Edits to a minibinder against molybdopterin synthase sulfur carrier subunit

The target is the molybdopterin synthase sulfur carrier subunit from Alphaproteobacteria.

Target sequence: MKLLYFAWIRTNLGVAEESIDVPSEINDVRALLDWLINRDESYKAVFSDLSLIRVAVNQEYVDLDNAITKGDEIAFFPPVTGG

Starting binder sequence: SRLPASARRLLASAMRKFRAGDDGGFQAHLYLVADLRSPELIRELRRRLRRIAREGSPEERVRARRFRRELEEILQ

Co-folded model of the target and the binder:
Amino acid sequence: MKLLYFAWIRTNLGVAEESIDVPSEINDVRALLDWLINRDESYKAVFSDLSLIRVAVNQEYVDLDNAITKGDEIAFFPPVTGG
Amino acid sequence: SRLPASARRLLASAMRKFRAGDDGGFQAHLYLVADLRSPELIRELRRRLRRIAREGSPEERVRARRFRRELEEILQ
């Protein structure tokens, strides 16, 4: 799957995008976030407060229970100011 | 000349979120549009928001004006 990082998320991770191959049991956004948090300290720091993170799957804004598959494009971005 | 199919789909998805009252979904699309760095897509999104700010319901006009400001902040 392909991950896209925007704004302060991109800055703090030092990457704008990456292609990853996750374990087959990673089947929804929540499981993916839990997996990302355990990658290293930068990912843990970025994804530790989910109120600061919005997620889109294949250009659709989703909640954390949304299913994912290895061909998906998943975007992480902040809430817009005032929202 | 014409927007690529992927840009047209993104714009259509954004407008569906706006019409449905899904402001979180629409805000997400502002970031996705900005990341594509397509002047044509940005111009088209600006045009649609201006139309709604002029011709929408009172609630839609307020929302469209807010999102116009947010888009410009993201693009700076």
């Amino acid at each position: 799957m392909k991950l896209l990082y925007f704004a302060w998320i991109r800055t703090n991770l030092g990457v704008a995008e990456e292609s990853i191959d996750v374990p087959s049991e990673i089947n929804d956004v929540r499981a993916l976030l839990d997996w990302l948090i355990n990658r290293d300290e930068s990912y843990k720091a970025v994804f530790s407060d989910l109120s600061l993170i919005r997620v889109a799957v294949n250009q659709e804004y989703v909640d954390l229970d949304n299913a994912i598959t290895k061909g998906d494009e998943i975007a992480f971005f902040p809430p817009v100011t005032g929202g | 000349s014409r927007l690529p199919a992927s840009a047209r789909r993104l714009l259509a998805s954004a407008m569906r979120k706006f019409r449905a009252g899904d402001d979180g979904g629409f805000q997400a699309h502002l970031y996705l549009v900005a990341d594509l760095r397509s002047p044509e897509l940005i111009r088209e999104l600006r045009r649609r928001l201006r139309r709604i700010a002029r011709e929408g319901s009172p609630e839609e006009r307020v929302r469209a004006r807010r999102f116009r400001r947010e888009l410009e902040e993201i693009l700076q």

All structures and binding effects here are inferred by computation, not observed.

What does L32F, in helix 2 of the binder, do to the starting design? It brings a predicted gain and becomes the incumbent. The leucine version has no reliable placement on the target, whereas F32 rests against the target's F6, Q59 and A75. A broad, flat ring probably fills this surface better than a branched aliphatic chain.

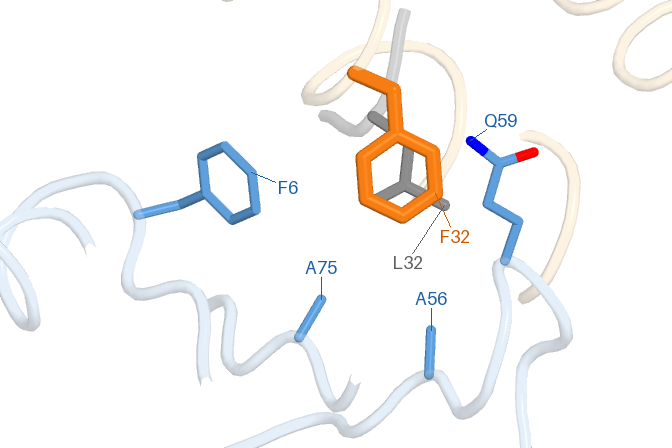
L32F, with the old side chain in gray, the new one in orange and target residues F6, A56, Q59 and A75 in blue. These views use one predicted model apiece and draw its polar contacts as dashes; some don't hold up in repeat predictions, and the text doesn't count them.

How does S13R/E70Q, spanning helices 1 and 4, compare? The pair outperforms the incumbent in silico and is kept. S13 had no consistent partner, but R13 lies against the target's Q59 and forms a salt bridge with its E60. Binder position 70 touches target V80 either way. The binder's Y31 also gains a hydrogen bond to the target's P78 backbone, and its I74 meets V80. Neither edit can be credited alone.

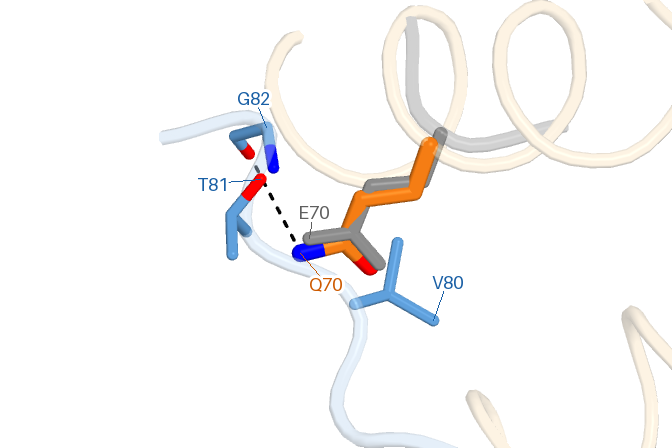
E70Q beside target residues V80, T81 and G82.

What happens when G24E gives helix 2 an acidic side chain? The modelled interaction gets weaker, so glycine stays. G24 only grazed target Y61, while E24 leans on it and hydrogen-bonds to it. However, the binder's R13 and H29 both stop packing against target Q59, which may cost more than the new contacts supply.

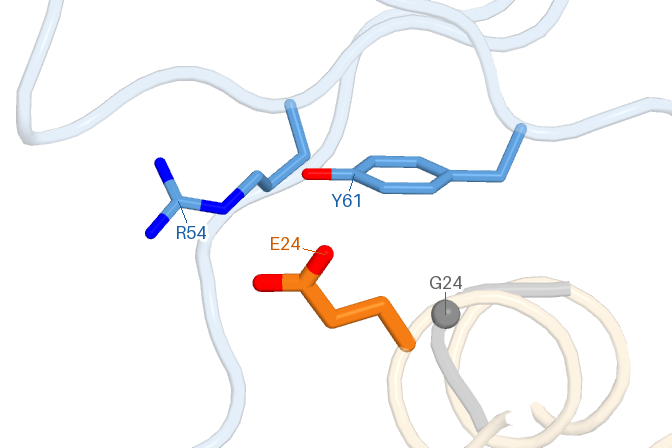
G24E with the target's R54 and Y61.

What follows from R66P in helix 4? The result is a predicted loss, and the edit is dropped. R66 merely brushed the target's G82 and G83, and proline still brushes G82. Farther away, binder Q27 gains contacts, but Y31 loses its hydrogen bond to the target, and both Y31 and I74 leave target V80. Proline may distort the helix enough to move these residues.

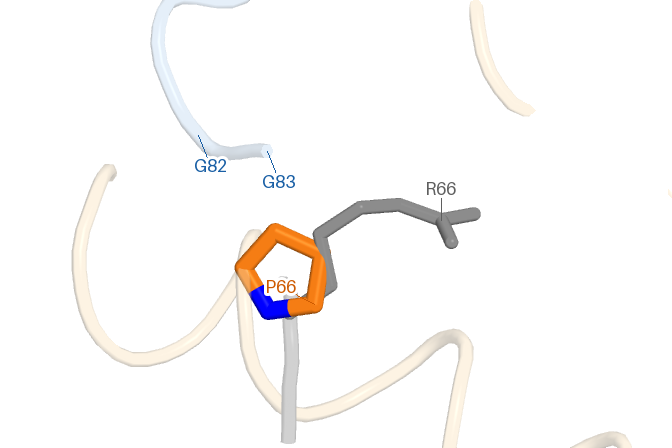
R66P near target residues G82 and G83.

How does the binder fare with Y31I/R69H, in helices 2 and 4? It underperforms by a wide margin in silico, and neither edit is retained. Y31 lay against the target's F6, F77, P78 and V80 and hydrogen-bonded to the P78 backbone, while R69 had no regular partner. The variant cannot be placed with confidence. Losing tyrosine is the likelier cause, though this trial does not separate the edits.

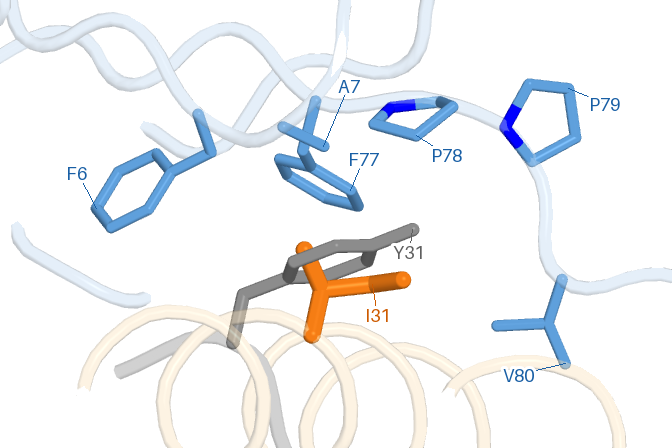
Y31I among target residues F6, F77, P78 and V80.

What is the effect of R13Y in helix 1? This variant is expected to be a much weaker binder, so arginine remains. Tyrosine finds no lasting contact to replace those with the target's Q59 and E60. A long, flexible, positive side chain seems better suited to this polar, acidic loop than a neutral ring.

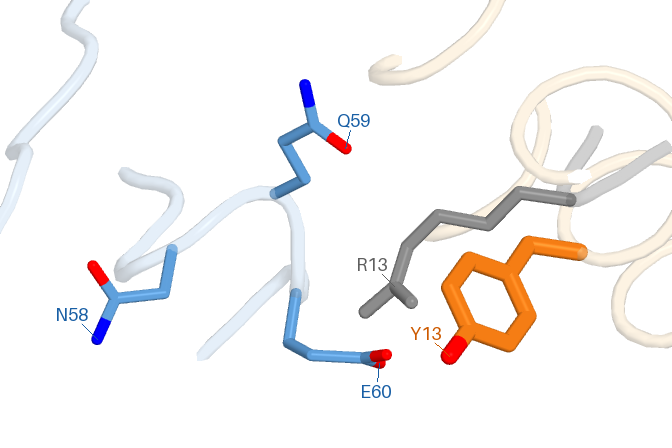
R13Y with the target's N58, Q59 and E60.

What comes of combining H29N/Q70L, in helices 2 and 4? A large predicted loss leaves the incumbent in place. The shorter N29 gives up histidine's contact with target Q59, and L70 only skims target V80, where glutamine sat snugly. Binder Y31 also loses its hydrogen bond and its V80 contact. Either edit, or both, could be responsible.

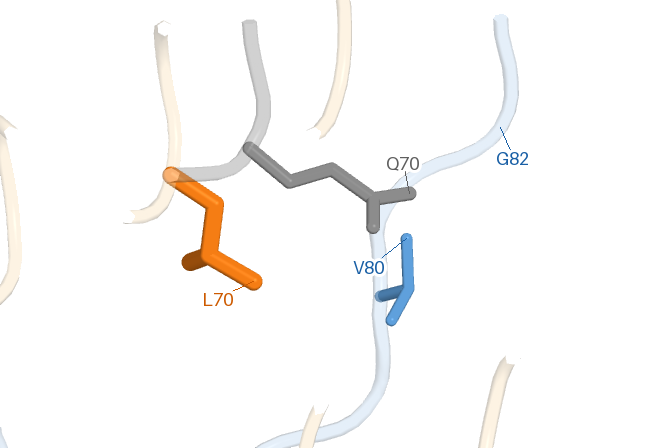
Q70L beside target residues V80 and G82.

How does R13S/G24E compare with the incumbent? It underperforms in silico and is set aside. S13 retains only a glancing touch on target E60, while E24 forms a salt bridge with target R54 and rests on Y61. The binder shifts, its H29 leaves target Q59, and its Y31 loses the hydrogen bond. The new salt bridge apparently fails to repay these losses.

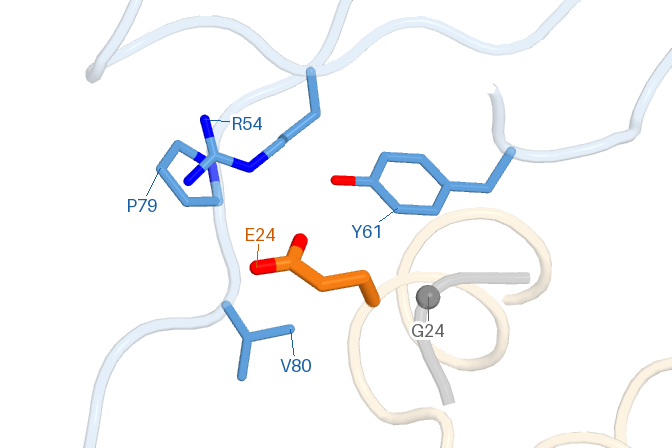
G24E with target residues R54, Y61, P79 and V80.

What do the binder edits Y31L/E73H, in helices 2 and 4, produce? The modelled interaction gets far weaker, and both are discarded. Binder E73 had only faint contact with the target's V80 and T81, whereas Y31 was extensively engaged, and the variant has no dependable binding position. Leucine, like isoleucine, lacks tyrosine's ring and hydroxyl, which suggests that hydrophobicity is not enough, although a second edit again clouds the inference.

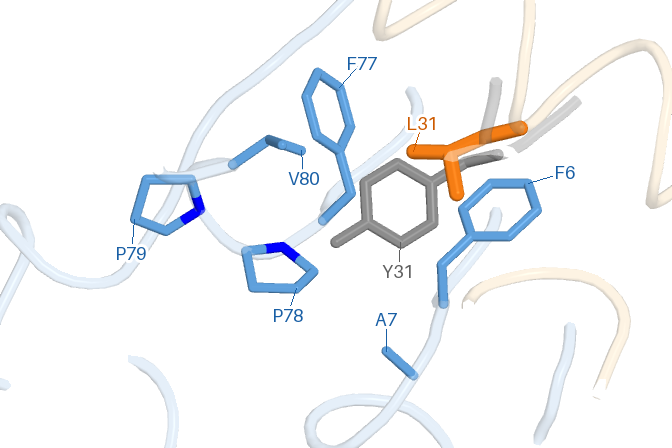
Y31L among the target's F6, F77, P78 and V80.

What changes when F32Y adds a hydroxyl in helix 2? The design is expected to be a stronger binder and becomes the incumbent. Y32 preserves the ring's contacts with target F6, Q59 and A75, reaches target L4, and hydrogen-bonds to the target's E73. Tyrosine appears to match a largely hydrophobic strand surface with a carboxylate at its edge.

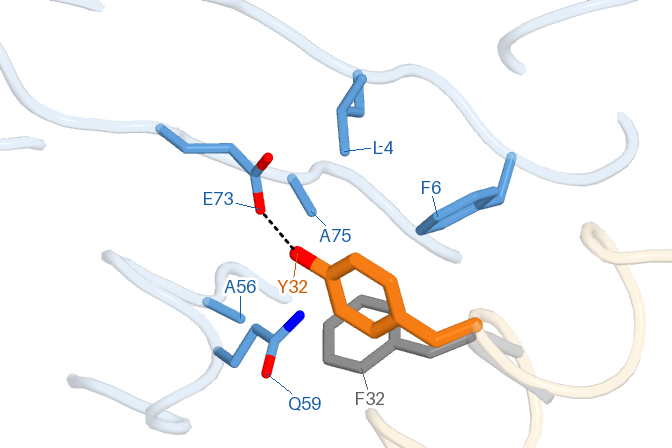
F32Y with target residues L4, F6, Q59, E73 and A75.

How does the design respond to Y32S? It suffers a large predicted loss, so tyrosine stays. The packing and hydrogen bond of Y32 give way to a complex with no trustworthy arrangement. Serine has a hydroxyl too, but is presumably too short to reach target E73 or cover the surface around F6.

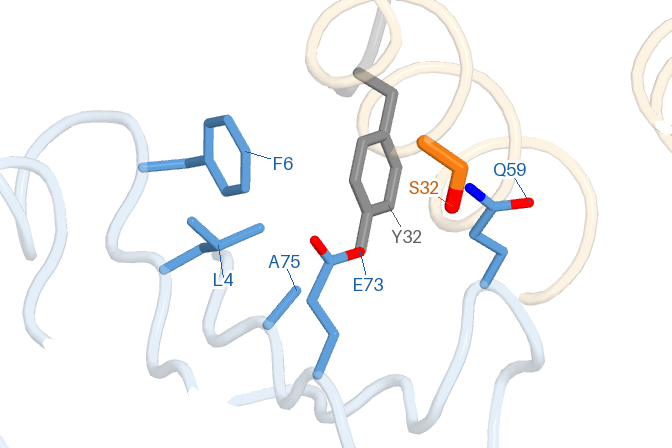
Y32S with the target's L4, F6, Q59, E73 and A75.

What does A28S do in helix 2? The modelled interaction gets weaker, and alanine is kept. Both side chains sit against target F77, so the contacts do not explain the difference. One possibility is the cost of burying a hydroxyl beside a nonpolar ring without a hydrogen-bonding partner.

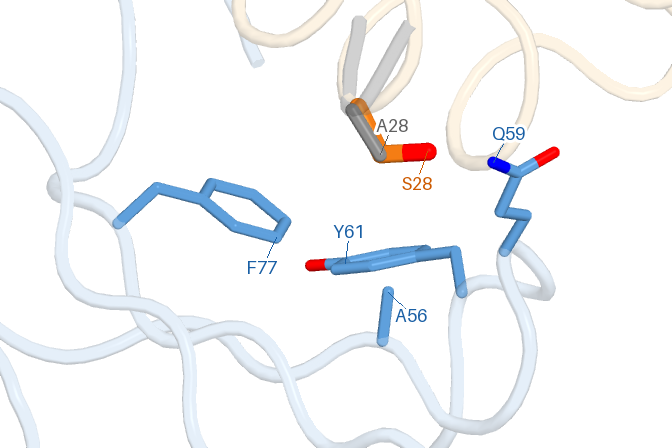
A28S near target residues A56, Q59, Y61 and F77.

What is the outcome of G25W, a turn earlier in that helix? It underperforms badly in silico and is rejected. G25 lightly touched target Y61, and with tryptophan no convincing complex emerges. The helix probably passes too close to the target here to accommodate so large a side chain.

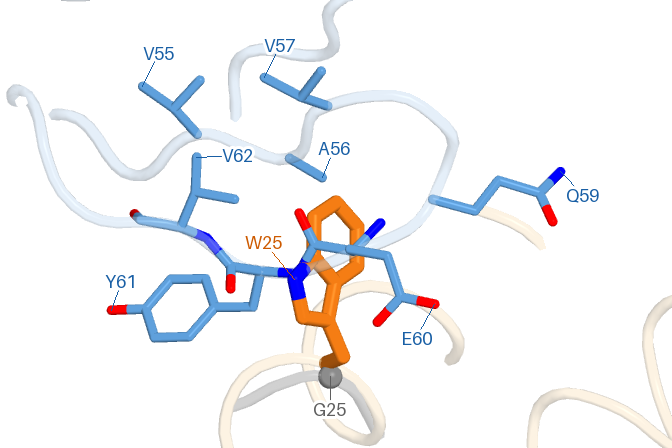
G25W laid onto the earlier design's pose, with target residues including A56, Q59, E60 and Y61.

How does I74L, in helix 4, affect the design? The predicted loss is large, and isoleucine remains. I74 rested on target V80, but leucine holds no steady contact. The binder's Q70 also loses a hydrogen bond to the target's T81 backbone, and its R13 stops packing against Q59. Since the two side chains are isomers, shape seems to matter here more than size.

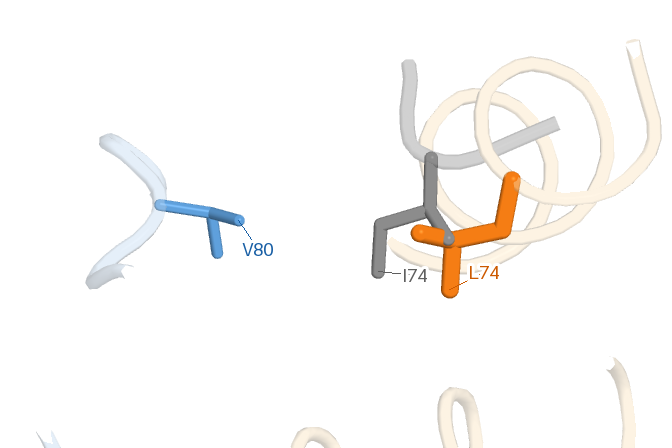
I74L beside target residue V80.

What results from Q27K in helix 2? The variant is expected to be a far weaker binder and is not carried forward. Lysine keeps glutamine's contact with target V80 and adds both packing and a backbone hydrogen bond at target G83. These contacts do not account for the outcome, a reminder that extra contacts need not improve a prediction.

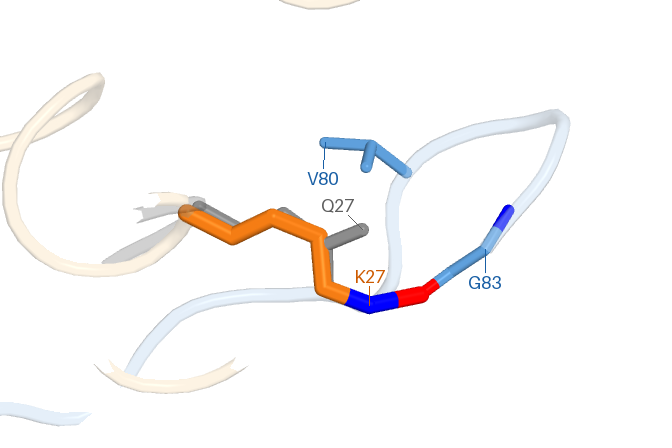
Q27K with the target's V80 and G83.

How does H29Q, also in helix 2, perform? It outperforms the incumbent in silico and replaces it. Histidine simply lay against target Q59, whereas glutamine hydrogen-bonds to it, and binder K17 gains a hydrogen bond to that residue's backbone. The flexible amide may have a reach that the shorter asparagine lacked, although asparagine was tried only alongside another edit.

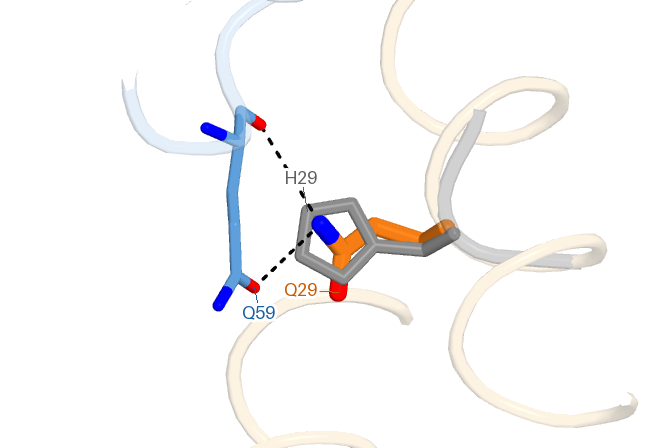
H29Q beside target residue Q59.

What happens with Q29L/Y31K in the same helix? The modelled interaction becomes much weaker, so the incumbent stands. No reliable placement is found. Leucine's side chain cannot hydrogen-bond to target Q59, and lysine puts a charge where tyrosine met the target's nonpolar F6, F77, P78 and V80. Both are plausible costs, and their shares are unknown.

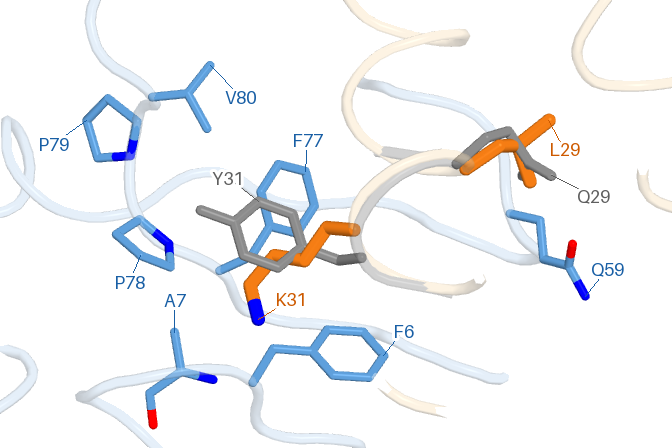
Q29L/Y31K laid onto the earlier design's pose, with target residues F6, Q59, F77, P78 and V80.

What does Y32M yield? It gives a large predicted loss, and tyrosine is retained. The binder again lacks a well-defined position on the target. Methionine is hydrophobic, but offers neither a flat ring for the surface around target F6 nor a hydroxyl for target E73. Together with leucine and serine, it points to a preference for an aromatic residue here.

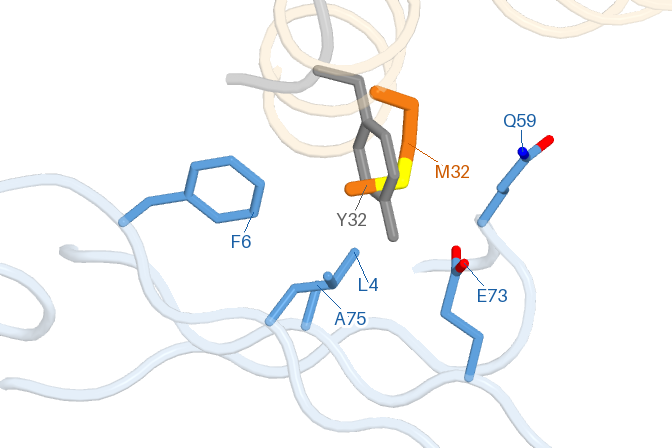
Y32M with target residues L4, F6, Q59, E73 and A75.

The best design overall carries S13R/H29Q/L32Y/E70Q. It far outperforms the start in silico and has a confidently predicted interface.

Final binder sequence: SRLPASARRLLARAMRKFRAGDDGGFQAQLYYVADLRSPELIRELRRRLRRIAREGSPEERVRARRFRRQLEEILQ

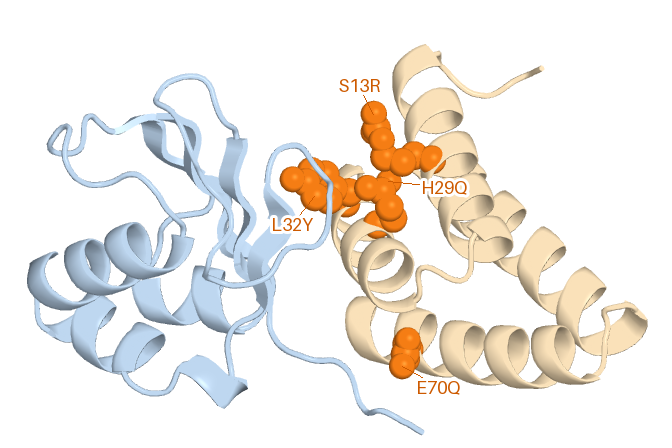
The whole final complex, with the target in pale blue, the binder in pale orange and side chains that differ from the start as orange spheres.

The predictions favor a binder whose helix 2 presents neighboring tyrosines. Y32 covers the target's L4, F6, Q59 and A75 and hydrogen-bonds to its E73, while Y31 meets the target's F6, F77, P78 and V80 and bonds to the P78 backbone. The evidence is firmer at position 32, since Y31 was never changed alone. Small residues are preferred nearby: glycine at binder positions 24 and 25, and alanine at 28.

Around this core, the models favor long polar side chains facing target Q59, where binder R13, K17 and Q29 all form hydrogen bonds in the final design. Target V80 is served by binder Q27, Q70 and the beta-branched I74, and binder D35 forms a salt bridge with target R10, though no trial tests it. The predictions argue against nonaromatic replacements for either tyrosine, added bulk or polarity at the small positions, tyrosine at 13, lysine at 27, proline at 66 and leucine at 74.